# A minibinder for Enhancer of rudimentary homolog

Our starting design was a 67-residue minibinder that laid a strand and a helix against the sheet of its target, Enhancer of rudimentary homolog from Dictyostelium discoideum.

The target: MSHTIVLLQTTMGKSSRTFMDYESVNQAIEGICNMYEQRLKQERPNQKNITYDISQLFKFIDSLADLSCLVYTSHINAYTPYNKEWIKTKIINHLQKLAQ

The starting binder: KIILILVFRDKDGNKKAFVFDLDDFKTEEEFEKKAEEVIKEFKEENDDDDDDLLWFALALFRIFKKQ

Co-folded model of the target and the binder:
């Protein structure tokens, strides 16, 4: 389990910066997907079931001014930053596992 | 005692680290001033105007100081 901090800037203004942390990379990736799903529920309040494909999720992620994470790497006792493209790769792997 | 280590790569691909001992700082303002100083020297040496590193350092500080 690697403590993972997600850093989010939703608009170009630095006042939109926030962060949240998770006990693992997998939980952080689930949290990012849930963030998009909650936005869809707000946009589609009359739909009981929310569906989306990965291209819709990636367009949402690309609309964010910044999305990064810090992952604890225990063998060096340090946090390593990863960018939006690394996060997208983790999302692909996560969603592929769910389809199996 | 909490030692924060943030590892990253510079423009040449070399691994660099910022190391902060949280016991050296009583307030976030003290930490921010020191982190800005260290990161500014790095930015000037690497011709980098991105302030993501400071944002990352501040997030780590806030998380561990809430504990």
């Amino acid at each position: 389990m690697s403590h993972t901090i997600v850093l989010l800037q939703t608009t170009m203004g630095k006042s939109s910066r926030t962060f949240m942390d998770y006990e693992s990379v997998n939980q952080a990736i689930e949290g990012i997907c849930n963030m998009y799903e909650q936005r869809l529920k707000q946009e589609r309040p009359n739909q009981k079931n929310i569906t989306y494909d990965i291209s819709q999720l990636f367009k949402f992620i690309d609309s964010l001014a910044d999305l990064s994470c810090l992952v604890y790497t225990s063998h060096i006792n340090a946090y390593t930053p990863y960018n939006k493209e690394w996060i997208k790769t983790k999302i692909i792997n996560h969603l592929q596992k769910l389809a199996q | 005692k909490i030692i924060l280590i943030l590892v990253f790569r510079d423009k040449d691909g070399n691994k660099k680290a910022f190391v902060f001992d949280l016991d050296d700082f009583k307030t976030e303002e003290e930490f921010e001033k020191k982190a800005e100083e260290v990161i500014k020297e790095f930015k000037e040496e690497n011709d980098d105007d991105d302030d993501d590193l400071l944002w990352f350092a501040l997030a780590l500080f806030r998380i561990f100081k809430k504990q």

All structures and effects on binding described here came from computer prediction, not laboratory measurement.

On the binder's first strand, I5 and V7 formed backbone hydrogen bonds with target Y79. Its second helix set W55, F56, A59, L60 and I63 against a hydrophobic patch including target I5, L7, F19 and L70. We followed each mutant against the working design, meaning the best binder up to that point.

## D51E

Binder D51, in the loop before the second helix, formed salt bridges with target K14 and R17. Adding D51E was predicted to make binding no different, so the starting design stayed. The longer glutamate kept only the K14 bridge, and binder W55 shifted toward target T18 and F19. Either acid seemed acceptable here.

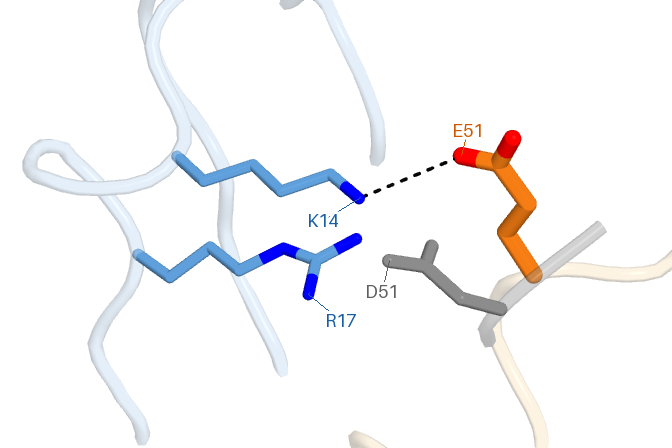
D51E beside target K14 and R17, with the old side chain gray, the new one orange and target residues blue. The close-ups each come from a single predicted structure, whose polar contacts are dashed; the text follows the consensus of the predictions, so the two can differ.

## V7L and W55D

Binder V7 touched target I76 and A78, while W55 lay against target L7, L8, Q9, R17 and D66. In predicted binding, this mutant was inferior to the working design and was dropped. It had no reliable placement on the target. Trading a large aromatic ring for a small acid plausibly removed important packing, though V7L could have contributed.

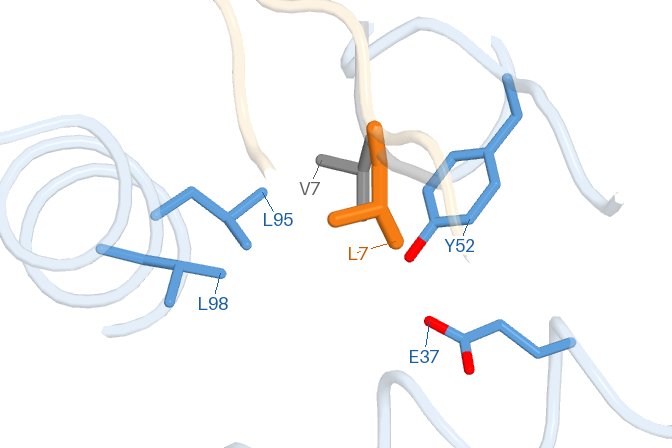
V7L with target E37, Y52, L95 and L98, the old binder superimposed on the new pose.

## K1S

K1, at the binder's amino terminus, had no lasting contact with the target. The mutant's predicted affinity was slightly higher, and K1S entered the working design. Serine made no lasting contact either, so the interface did not explain this small gain.

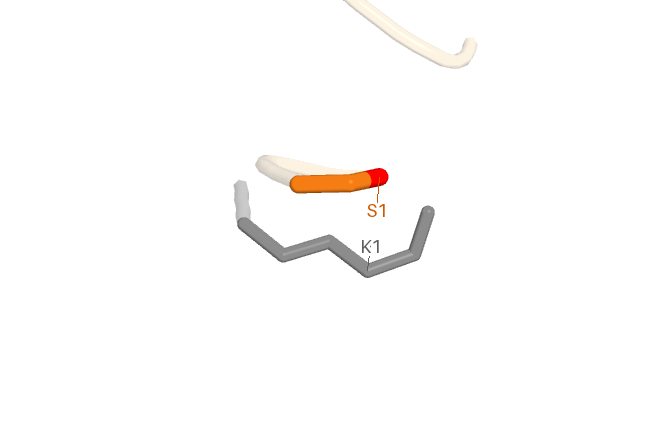
K1S, with no target residue near enough to show.

## R9E and F56Y

Binder R9, on the first strand, had no regular target partner, whereas F56 rested on target L7, S68, L70 and P81. The computed outcome was a large improvement in binding, and both mutations were kept. E9 stayed out of the interface, and Y56 touched target L7, L70 and P81. Tyrosine may have suited a hydrophobic site with a polar rim, but its effect was not separated from the charge reversal.

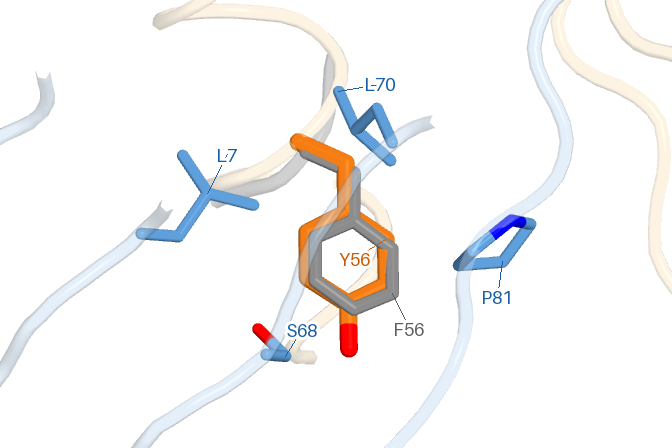
F56Y among target L7, S68, L70 and P81.

## I3E, D52R and A59V

On the binder's strand, I3 grazed target N77. On its helix, D52 paired with target R17 but sat near the like charge of D66, and A59 touched target F19. Carrying these mutations, the modelled complex appeared about as stable as before, and none was kept. E3 had no steady partner, R52 bridged to target D66, and V59 reached target L7 as well as F19. Binder L60 lost target I5, so gains and losses may have cancelled.

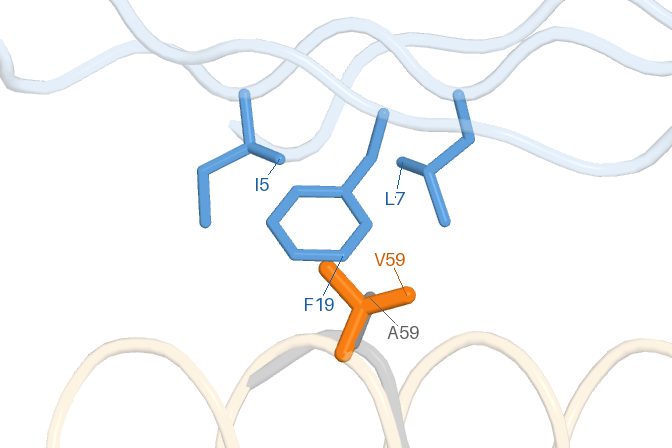
A59V with target I5, L7 and F19.

## D52R

Here binder D52, close to target R17 and D66, changed alone. Adding D52R was expected to leave binding about the same, and the working design stood. Arginine packed against target D66 and formed a salt bridge with it, while binder D51 picked up target R17. Binder W55 also changed neighbours, and F8 lost target P81, perhaps offsetting the better charge match.

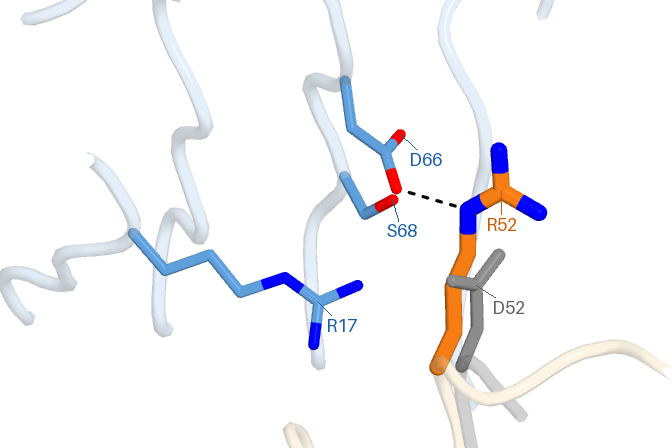
D52R with target R17, D66 and S68.

## V7L, Y56L and I63N

Binder V7 paired through its backbone with target Y79, Y56 covered target L7, L70 and P81, and I63 touched target I5, F19 and D21. For predicted binding, the mutant was far inferior and was discarded. The binder sat differently, with L7 against target E37 and I50, L56 against target N49 and T51, and N63 without a steady partner. Losing both an aromatic ring and a hydrophobic side chain may have undermined the helix's original seat.

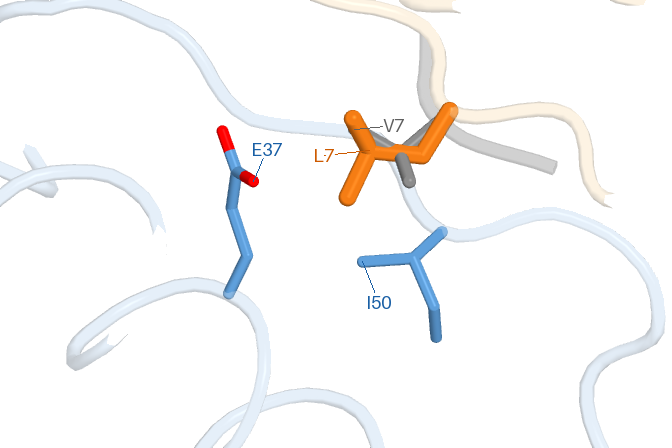
V7L with target E37 and I50, the old binder overlaid on the new pose.

## D48I and I63V

Binder D48 lay in a loop without persistent target contact, and I63, late in the helix, met target I5, F19 and D21. Computed affinity was far lower, and neither mutation was retained. No dependable pose emerged. Valine might have been too short to cover that patch, although this pair could not establish the cause.

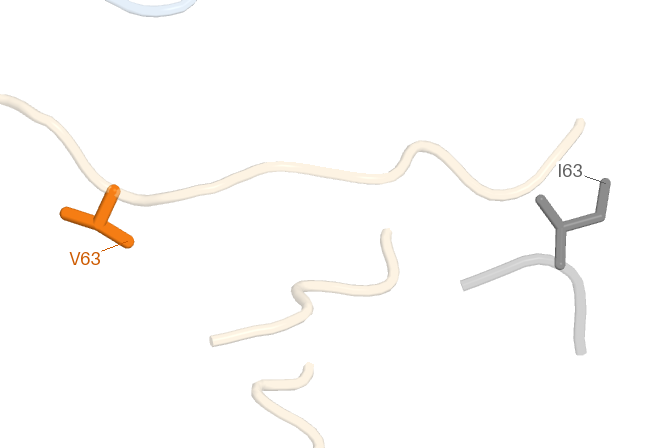
I63V, with the old binder overlaid on the new pose and no target residue close enough to draw.

## W55Q

In the working design, binder W55 contacted target L7, R17, T18 and F19. The predicted outcome was a large loss of binding, so tryptophan stayed. The mutant could not be placed with confidence. This time a single mutation was responsible, probably because the smaller, polar glutamine could not replace a broad ring spanning several target side chains.

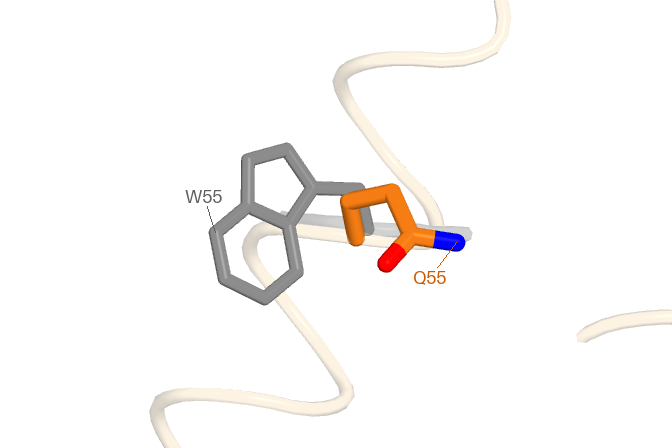
W55Q, with the old binder superimposed on the new pose and no target residue within drawing range.

## I5V, F8I and F18Y

Binder I5 touched target N77 and A78, F8 touched target P81, and F18, on the second strand, had no steady target contact. With these mutations the modelled complex appeared less stable, and they were set aside. V5 retained target A78 and the backbone bond to Y79, and I8 still met target P81. Such similar contacts did not readily explain the loss.

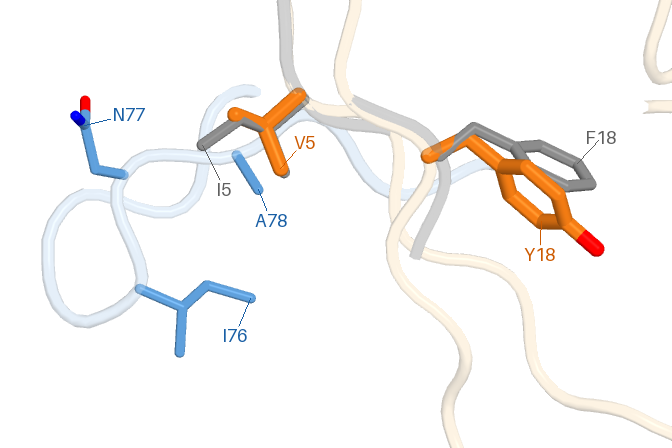
I5V and F18Y, shown with target I76, N77 and A78.

## I63K

Binder I63 again started against target I5, F19 and D21. Introducing lysine was predicted to make little difference to binding, so isoleucine remained. K63 kept those neighbours, reached target H3 and formed a salt bridge with D21. Its long hydrocarbon stem presumably stood in for isoleucine, suggesting that reach mattered more than being uncharged.

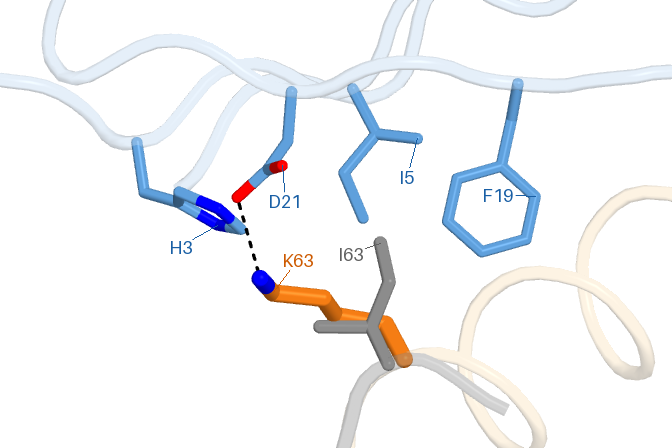
I63K with target H3, I5, F19 and D21.

## F8V, D48I and D52R

Binder F8 rested on target P81, D48 lacked a steady partner, and D52 lay by target R17 and D66. In predicted binding this mutant was far superior, and it became the working design. V8 kept target P81, I48 remained off the interface, and R52 bridged to target D66. Binder D51 gained target R17, while W55 exchanged target T18 and F19 for L8 and D66.

Charge matching may have helped, but D52R alone had changed little, and D48I had appeared in a much poorer mutant. No single mutation could take the credit.

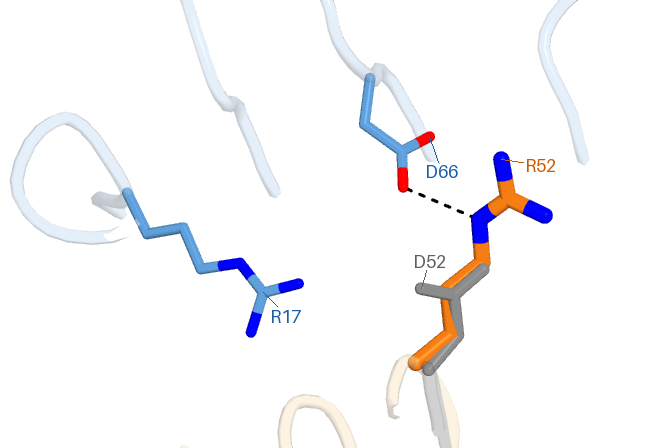
D52R beside target R17 and D66.

## E32K and A59V

Binder E32, on the first helix, made no sustained target contact, and A59 faced target F19. The mutant's modelled affinity was far lower, so the working design was unchanged. Its placement was too uncertain for contacts to give a reason. A59V had been tolerated in different company, leaving the charge reversal, or crowding in this newer background, as possibilities.

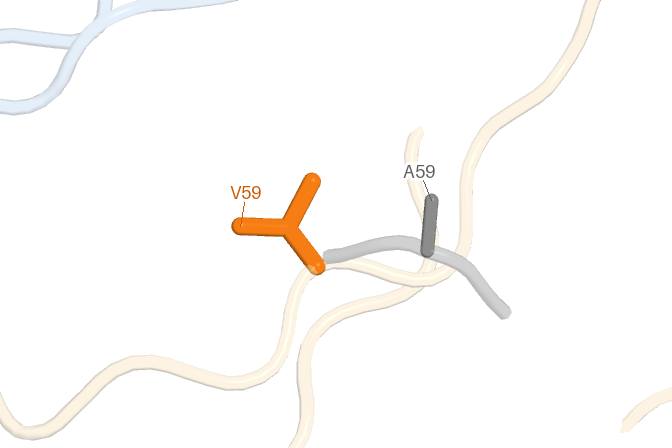
A59V, with the old binder laid over the new pose and no target residue near enough to appear.

## V8L, Y56F and R62F

Binder V8 touched target P81, and R62 touched target F19. Binder Y56, besides its packing, now hydrogen bonded to target S68. The computed result was a large loss of binding, and the mutations were rejected. All the replacements kept their packing partners, but F56 lacked the hydroxyl for that hydrogen bond, and binder D51 lost its bridges to target K14 and R17. This fitted a preference for tyrosine without isolating it.

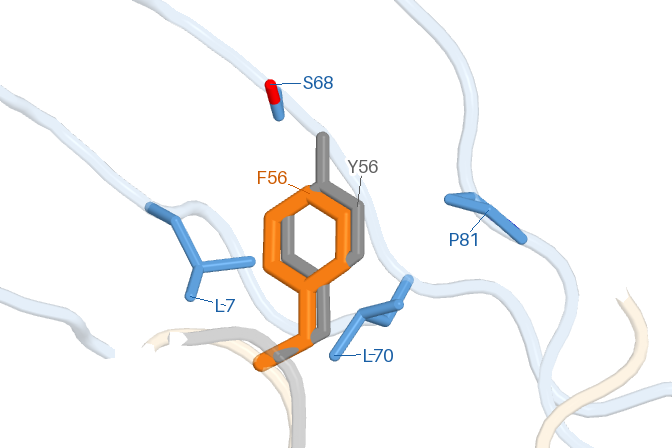
Y56F among target L7, S68, L70 and P81.

## The design carrying K1S, F8V, R9E, D48I, D52R and F56Y

The best design overall was the one completed by F8V, D48I and D52R. It was predicted to bind far better than the start, with a confidently modelled interface.

Its sequence: SIILILVVEDKDGNKKAFVFDLDDFKTEEEFEKKAEEVIKEFKEENDIDDDRLLWYALALFRIFKKQ

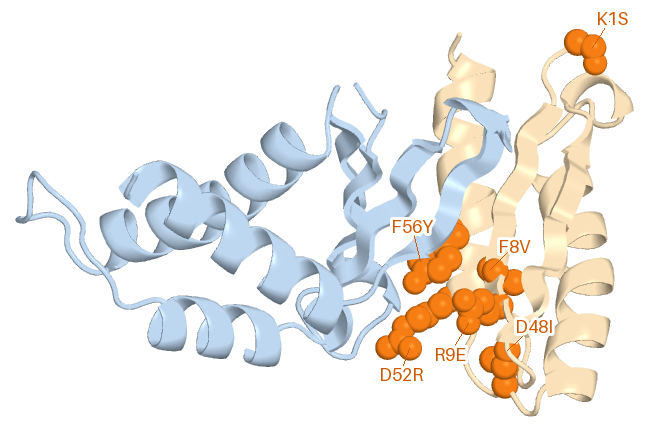
The final complex, with the target pale blue, the binder pale orange and side chains that differ from the start as orange spheres.

So what did this target want? The predictions favored a strand pairing with target Y79 through the backbone of binder positions 5 and 7, with valine sufficient at 8 against target P81. On the helix they favored tryptophan at 55, the clearest requirement, and probably tyrosine at 56, beside target S68. Binder A59, L60, R62, I63 and F64 completed the packing over target I5, F19, L70 and Y79, with lysine also tolerated at 63. An acid at binder 51 complemented target K14 and R17, and arginine at 52 complemented target D66, though it accompanied a gain only in combination.

The predictions argued against small or polar replacements at binder 55 and, less certainly, against losing the tyrosine at 56 or shortening the side chain at 63.